The target was the NadR/Ttd14 AAA domain-containing protein from Bacteroidota.

Target sequence: MESKLFVITGGPGAGKTTLLNAMKSDGYNIVPEVARTIIRKETALNGDALPWKNKQLYTDKMIGASLLDYNRATASQPNEICFFDRSILDAVCYADMIGYALSTETMKKVLNCSYNPKVFILPPWKEIYQTDNERKQDWQEAVHTYFQMKSTYEKYGYEVINVPIGNINKRKEFVLTQIK

Starting minibinder sequence: MTKEEKIKILKEELEEYKKKFDITMKAYFKAISENESKEIQDALFKKLATIQKIMFALERRISELE

Predicted complex (target, then binder):
């Protein structure tokens, strides 16, 4: 029996928040991404686990928070569909991008997290990025991030499915059709 | 062949792969926007991954010589 924990991933500006909010409004369980809470807490505590201060410590925090979210989801309602706004593998992808080699112990914990084999990724929208030179560089970074995310999930055995570019209803129906 | 000549050849080769990457990347996103089959999308993505590995190897070789 396949896990009912579905990952939705994608870079900034791809419409992920809008899609997940629409899913939440339909009554689906959503596990929010860990990064925003970590940044808020570390900033309030004047801590170092921030991408602009200590990227490795920030990565460790993301992995820890993602493990807690995974364990909570598997323990509380294992038979209900649950959408994850990113996953522990997004933190692994970030580690790879910054050149941070995760320990064997950490990777054992990562590999024990089993999501549904179908992972949905939102591709970047070219129209958002084409209006000026700064937006052009942001587009290249968004494409690079997208490529690294898709490659990471595939490396760990997931089927990564592009969510078509389109309005929110089209994207939501696409995802729901893929999971039956 | 001098070190400088080797670097020039590798940099020229890297630029050709950067062009190929850009062309293939445009084809890939076009395939997504047109809802081409997953098999077509995956084939284009695999080609991008191969080009990226070659570019990475070329960049490493240049760095080792510089």
């Amino acid at each position: 029996m396949e896990s009912k924990l579905f990952v939705i991933t994608g870079g900034p500006g791809a419409g992920k928040t809008t899609l997940l909010n629409a899913m939440k409004s339909d009554g689906y369980n959503i596990v929010p991404e860990v990064a925003r809470t970590i940044i808020r807490k570390e900033t309030a505590l004047n801590g170092d686990a921030l991408p602009w201060k200590n990227k490795q410590l920030y990565t460790d925090k993301m992995i820890g928070a993602s493990l807690l979210d995974y364990n909570r989801a598997t323990a509380s309602q294992p038979n209900e569909i649950c959408f994850f706004d990113r996953s522990i593998l997004d933190a692994v992808c970030y580690a790879d991008m910054i050149g941070y080699a995760l320990s064997t112990e950490t990777m054992k914990k990562v590999l024990n997290c089993s999501y549904n084999p179908k992972v949905f990724i939102l591709p970047p929208w070219k129209e958002i990025y084409q209006t000026d030179n700064e937006r052009k560089q942001d587009w290249q970074e968004a494409v690079h991030t997208y490529f690294q995310m898709k490659s990471t999930y595939e490396k760990y055995g997931y089927e990564v499915i592009n969510v078509p570019i389109g309005n929110i209803n089209k994207r939501k129906e696409f995802v729901l059709t893929q999971i039956k | 062949m001098t070190k400088e000549e080797k670097i020039k050849i590798l940099k020229e080769e890297l630029e050709e792969y950067k062009k190929k990457f850009d062309i293939t990347m445009k084809a890939y996103f076009k395939a997504i926007s047109e809802n081409e089959s997953k098999e077509i999308q995956d084939a284009l993505f695999k080609k991008l991954a191969t080009i990226q590995k070659i570019m990475f190897a070329l960049e490493r070789r240049i760095s080792e010589l510089e």

All structures of target and binder described here were modeled, and the binding outcomes drawn from them are predictions, not measurements.

## Round 1: position 32

The first mutation, I32→S in helix 1 of the binder, was predicted to impair binding. Neither the starting design nor the variant could be placed on the target with confidence, so no particular contact could account for the difference. Serine is much smaller and more polar than isoleucine, and the loss of hydrophobic surface was one possible cause. The starting design remained the running best.

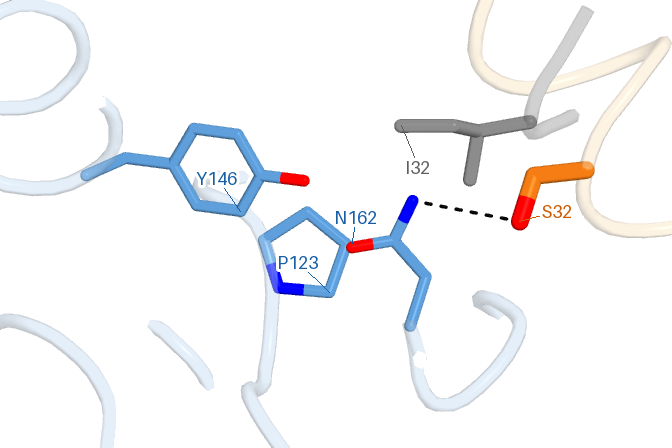
The binder's I32→S mutation near target P123, Y146 and N162, with the old side chain in gray, the new one in orange and the target's residues in blue. The close-ups each come from a single predicted structure, whose polar contacts are dashed; a bond that most other predictions lack is treated as absent in the text.

## Round 2: position 28

With Y28→D, one turn earlier in the same helix, computed binding went down. The mutation exchanged a large aromatic ring for a short, negatively charged side chain, which is costly to bury and favors a helix poorly. The position of the binder was again uncertain both before and after, leaving no contacts by which to judge these explanations. Tyrosine was retained.

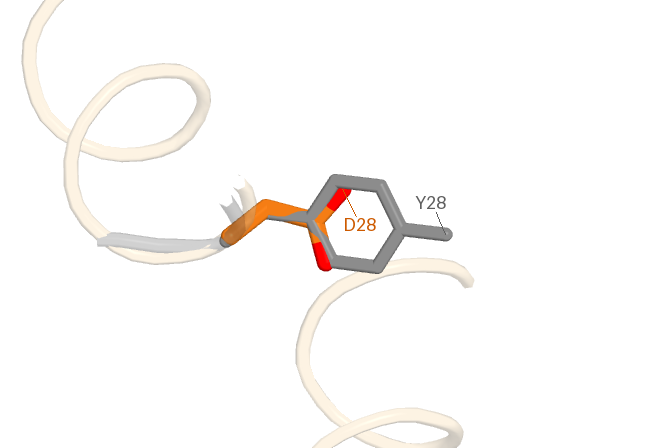
The binder's Y28→D mutation, with the old binder laid onto the new pose and no target residue close enough to be drawn.

## Round 3: position 28

Y28→H produced a better predicted binder. Whereas the tyrosine design had no dependable placement, this variant settled into a defined one, in which H28 lay against target Y146 and formed a hydrogen bond with it. Histidine offers a flat ring, more compact than that of tyrosine, with nitrogen atoms that can donate or accept a hydrogen bond. That combination plausibly suited a target tyrosine, which is itself both aromatic and polar. H28 was carried forward, and this design became the running best.

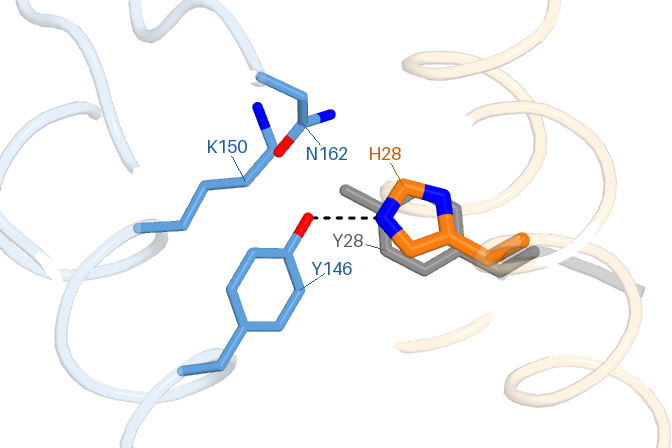
The binder's Y28→H mutation, shown with target Y146, K150 and N162.

## Round 4: positions 35, 38 and 45

N35→I, K38→R and F45→Y were introduced together, and computed binding went down sharply. In the running best, N35, in the loop between the binder's helices, only grazed target P164. In helix 2, K38 rested against target E159 and I161, while F45 sat against target Y146, F147 and K150.

The variant no longer had a well-defined position on the target. The hydroxyl added at position 45 may have been hard to accommodate among the aromatic rings, but the loop had also become more hydrophobic and the charged group at 38 bulkier. The loss could not be assigned to any one mutation, and none was kept.

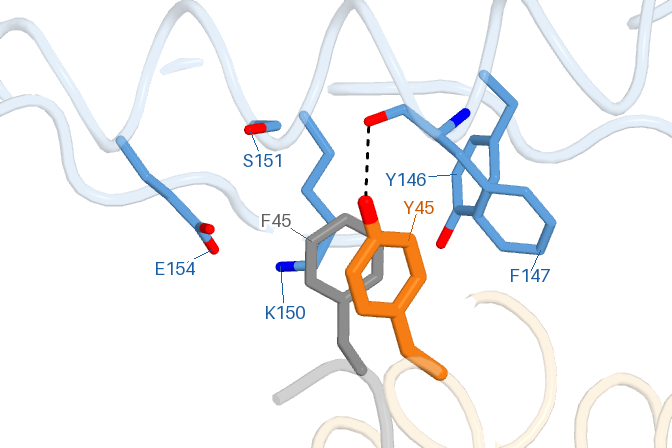
The binder's F45→Y mutation, shown with target Y146, F147, K150, S151 and E154.

## Round 5: position 45

On its own, F45→V was predicted to impair binding severely. The phenylalanine ring had reached across target Y146 and F147 and also touched K150, whereas the valine variant could not be docked reliably. Valine is hydrophobic too, but it is short, and its branching close to the backbone suits a helix less well. The result suggested that this site needed the reach and flat face of a ring as well as nonpolar character. F45 stayed in the running best.

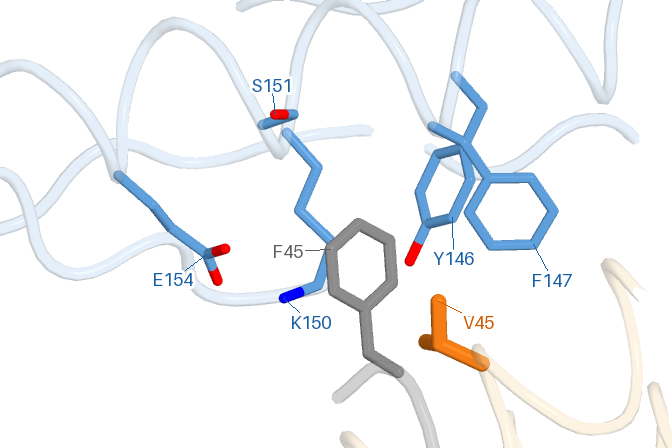
The binder's F45→V mutation, shown with target Y146, F147, K150, S151 and E154.

## Round 6: position 59

The charge reversal E59→R, late in helix 2 of the binder, gave a much poorer predicted binder. E59 had made no consistent contact with the target, yet the arginine variant lost its defined placement. The contacts did not explain this result, and the mutation was set aside.

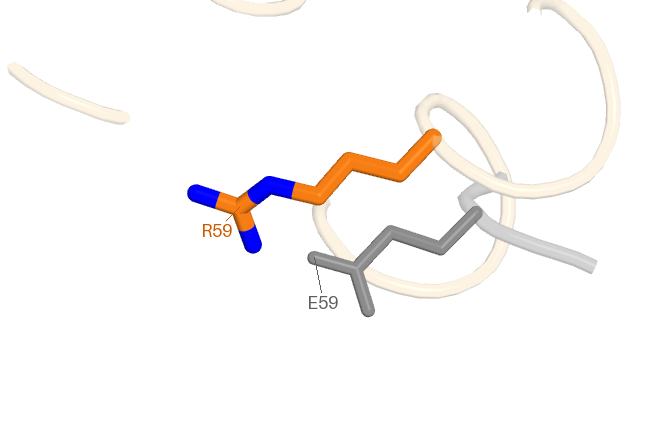
The binder's E59→R mutation, with no target residue near enough to be drawn.

## Round 7: position 42

Computed binding went down steeply with D42→Y in helix 2. The binder's D42 had occupied a mixed electrostatic setting, forming a salt bridge with target K150 while lying near the like charge of target E154. Tyrosine removed the charge responsible for both the attraction and the repulsion, and the resulting complex was too uncertain to interpret. Either the missing salt bridge or the bulk of a ring on this charged patch could have been responsible. Aspartate was kept.

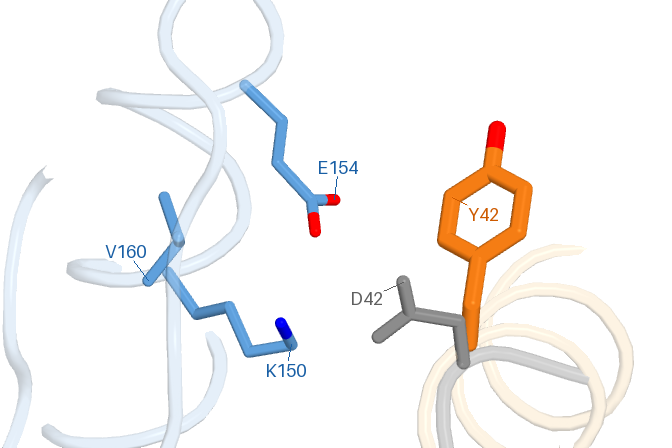
The binder's D42→Y mutation near target K150, E154 and V160, with the variant laid onto the earlier design's pose.

## Round 8: position 28

H28→E was predicted to impair binding. The histidine had both leaned on target Y146 and hydrogen-bonded to it, and with glutamate the binder had no trustworthy placement. A carboxylate can accept a hydrogen bond from tyrosine, but it brings a full negative charge and no ring to lay against its partner. Like aspartate before it, glutamate appeared ill suited to this position, and H28 remained.

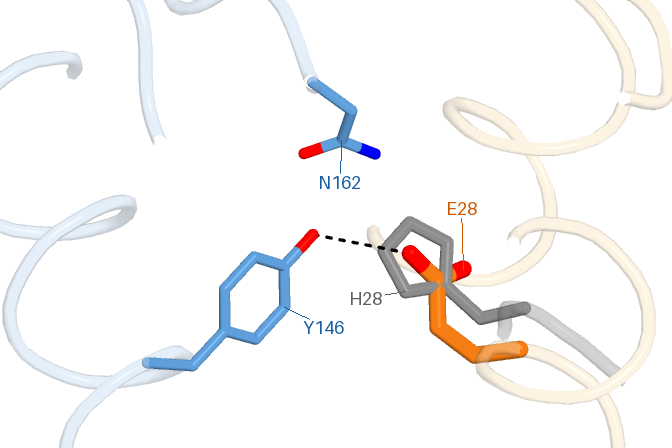
The binder's H28→E mutation, shown with target Y146 and N162.

## Round 9: positions 38, 41 and 42

The combination of K38→N, Q41→M and D42→E, all in helix 2, made the design a far poorer predicted binder. The original residues had engaged a largely polar stretch of the target, with K38 against E159 and I161, Q41 hydrogen-bonded to N162, and D42 paired with K150.

No reliable arrangement emerged for the variant. Asparagine shortened and neutralized position 38, methionine lacked the amide that Q41 had offered to target N162, and glutamate held the charge at 42 farther from the backbone. Any of these might have contributed, and all three mutations were discarded.

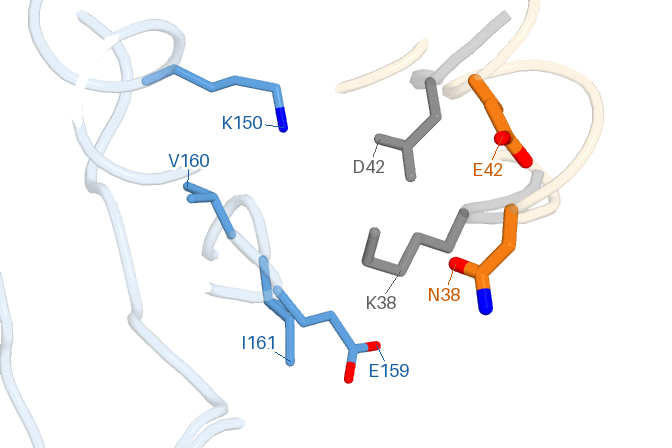
The binder's K38→N and D42→E mutations near target K150, E159, V160 and I161, with the variant laid onto the earlier design's pose.

## Round 10: positions 29, 32 and 38

When F29→L, I32→Q and K38→P were made together, computed binding went down by a wide margin. In helix 1 of the running best, F29 nestled among target P123, P124, W139, V143 and Y146, and I32 lay beside it against target P123 and N162. K38 met target E159 and I161 from helix 2.

The variant's position on the target was unresolved. Leucine removed the ring from a hydrophobic site, glutamine put a polar group next to it, and proline may have disturbed the beginning of helix 2. Their effects could not be separated, and the running best was unchanged.

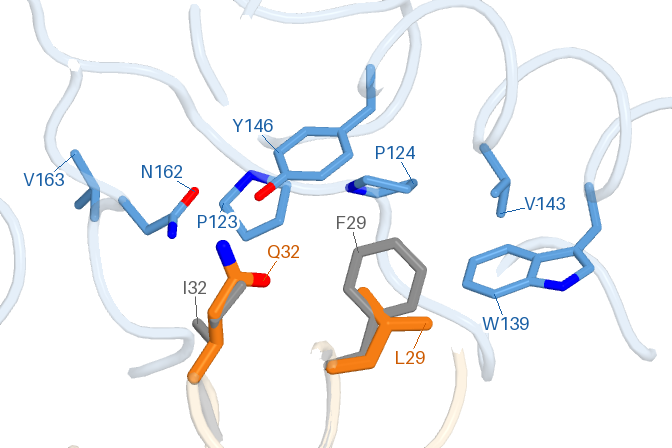
The binder's F29→L and I32→Q mutations near target P123, P124, W139, V143, Y146, N162 and V163, with the variant laid onto the earlier design's pose.

## Round 11: position 28

H28→N was predicted to impair binding greatly. Asparagine is neutral and can mimic some of the hydrogen bonding of histidine, but the variant could not be positioned with any confidence, and the pairing with target Y146 was no longer evident. Negative charge alone therefore seemed insufficient to explain the preferences here. Since tyrosine had also fared worse than histidine, the likeliest reading was that the site favored a compact ring with a suitably placed polar atom. Histidine was again retained.

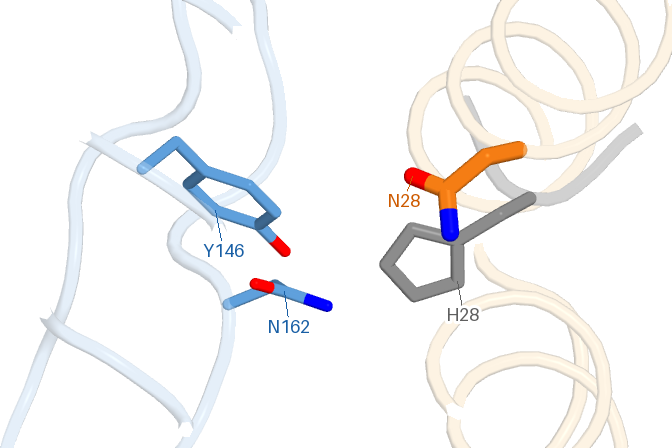
The binder's H28→N mutation, shown with target Y146 and N162.

## Round 12: position 22

With D22→M in helix 1, computed binding went up. The aspartate had made no lasting contact with the target, whereas methionine reached target V143. One turn along the binder's helix, M25 also gained a contact with target Y146. A flexible, nonpolar side chain is a natural partner for valine, and it probably extended the hydrophobic face of helix 1 while removing a charge from its edge. M22 joined H28 in the new running best.

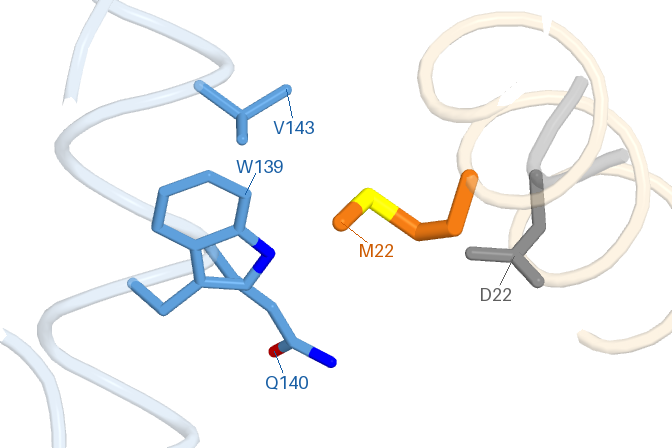
The binder's D22→M mutation, shown with target W139, Q140 and V143.

## Round 13: positions 18, 33 and 48

Together, K18→D, S33→N and L48→G were predicted to improve binding. Neither K18 nor S33, both in helix 1, had engaged the target consistently. After the change, D18 formed a hydrogen bond with target H144, while N33 lay against target I165 and hydrogen-bonded to its backbone. In helix 2, by contrast, L48 had rested on target F147, which G48 scarcely reached.

Contacts shifted elsewhere as well. The binder's F21 came to lie against target H144, and its Q52 gained a hydrogen bond to the same residue. Binder K38 lost its contact with target E159 but also its unfavorable proximity to target K150, and the salt bridge between binder D42 and K150 disappeared. That salt bridge was thus dispensable in this design. The new contacts around H144 may have outweighed the losses, although no single mutation could be credited. All three were carried forward.

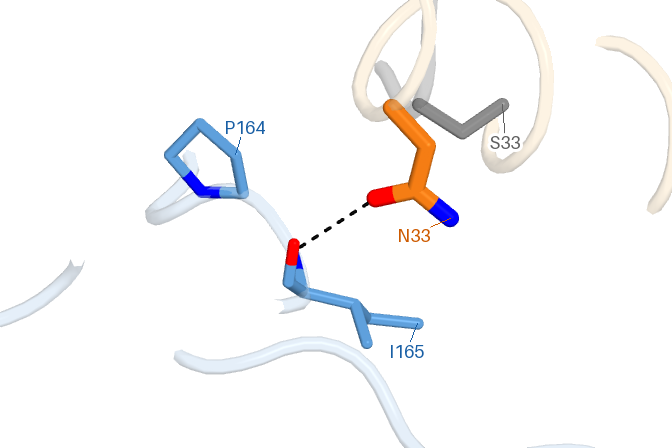
The binder's S33→N mutation, shown with target P164 and I165.

## Round 14: position 59

E59→R was tried again, now on the design carrying the mutations of rounds 12 and 13, and gave a better predicted binder. Neither glutamate nor arginine made a persistent contact with the target, so the contacts explained this gain no better than the large loss in round 6. The computed effect of the mutation evidently depended on the rest of the sequence. R59 became part of the running best.

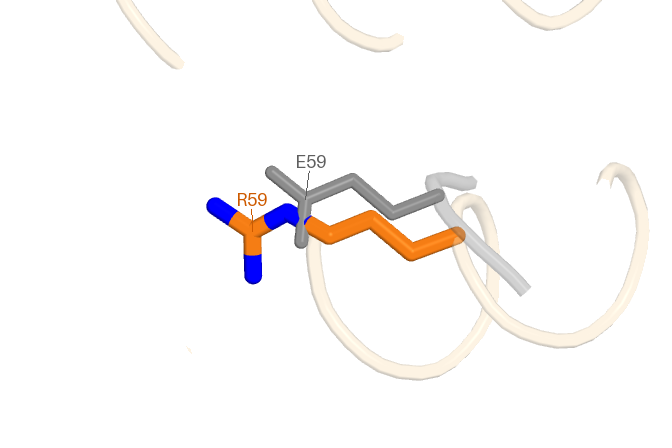
The binder's E59→R mutation, again with no target residue close enough to be drawn.

## Round 15: position 29

Computed binding went down markedly with F29→Q. The phenylalanine had occupied the site formed by target P123, P124, W139, V143 and Y146. Glutamine instead lay against target W125 and made hydrogen bonds to E127 and the backbone of K126.

The rest of helix 1 changed partners too. Binder D18 left target H144 for a salt bridge with K136 and a hydrogen bond with Q140, binder F21 moved from H144 to W139, and binder M22 lost touch with Q140. This pattern suggested that F29 had held the helix in register, and that new polar contacts were poor compensation for vacating a hydrophobic site. The mutation was rejected.

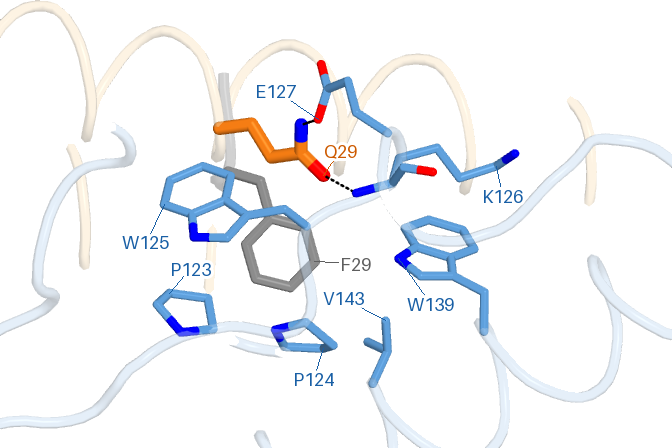
The binder's F29→Q mutation, shown with target P123, P124, W125, K126, E127, W139 and V143.

## Round 16: position 21

F21→V in helix 1 yielded a much poorer predicted binder. The phenylalanine ring had lain against target H144 and F147, but valine made no regular contact with the target, presumably because it was too short. The binder's D18 also exchanged its hydrogen bond to target H144 for one to Q140. F21 therefore seemed both to supply aromatic contact and to help position its neighbor, and it was kept.

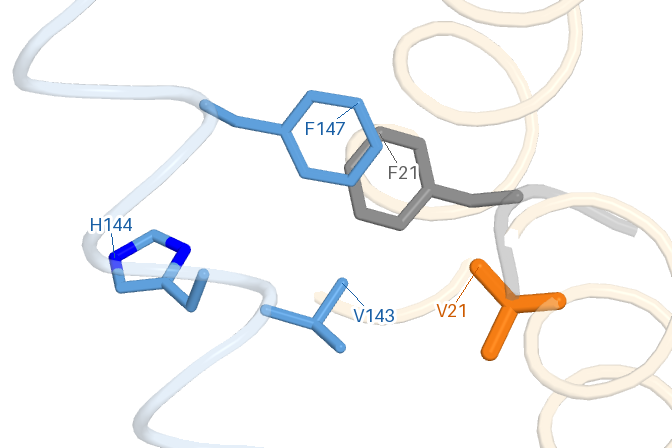
The binder's F21→V mutation, shown with target V143, H144 and F147.

## Round 17: position 29

F29→V was predicted to impair binding. Valine preserved the contact with target P124 but lost those that phenylalanine had made with P123, W139, V143 and Y146. The penalty was smaller than for glutamine, consistent with a nonpolar residue remaining at the site while filling only part of it. Phenylalanine was retained.

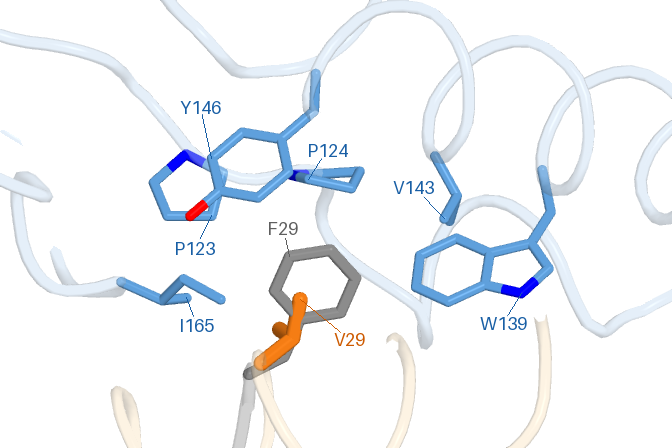
The binder's F29→V mutation, shown with target P123, P124, W139, V143, Y146 and I165.

## The final design and the target's preferences

The best design overall was that of round 14, which carried K18→D, D22→M, Y28→H, S33→N, L48→G and E59→R. It was a far better predicted binder than the starting design, and its interface was modeled with confidence.

Final sequence: MTKEEKIKILKEELEEYDKKFMITMKAHFKAINENESKEIQDALFKKGATIQKIMFALRRRISELE

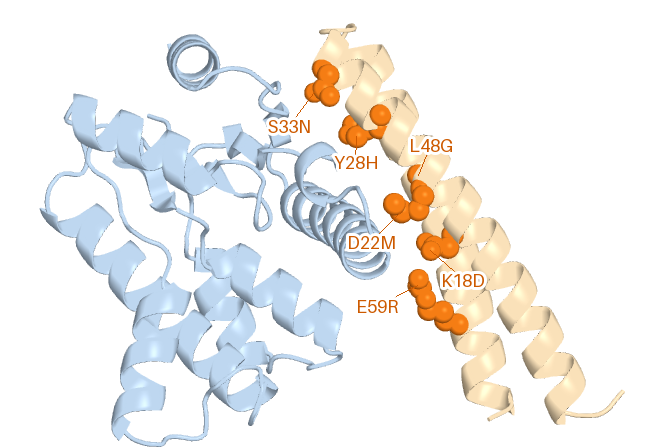
The whole final complex, with the target in pale blue, the binder in pale orange and the side chains that differ from the start as orange spheres.

The predictions favored a binder that covered the target's helical surface from W139 to K150, together with the loop residues P123 and P124, using large nonpolar side chains. Phenylalanine was preferred at binder position 29 for the site between those prolines and W139, V143 and Y146, at 21 against H144 and F147, and at 45 against Y146, F147 and K150. At 28, histidine outperformed every alternative tried, offering target Y146 both a ring and a hydrogen bond. Methionine was favored over aspartate at 22, where it finally touched target W139, Q140 and V143. Binder M25, I32 and A49 completed the nonpolar face.

Polar side chains bordered this core, with binder D18 and Q52 hydrogen-bonded to target H144, binder Q41 hydrogen-bonded to target N162, and binder N33 against target I165. Their individual contributions were not isolated, nor was that of G48, and R59 offered no general rule. The predictions weighed most clearly against shrinking any of the three phenylalanines to valine, placing polar glutamine at 29, replacing H28 with an acid or a small amide, and putting a bulky tyrosine at 42 beside target K150 and E154.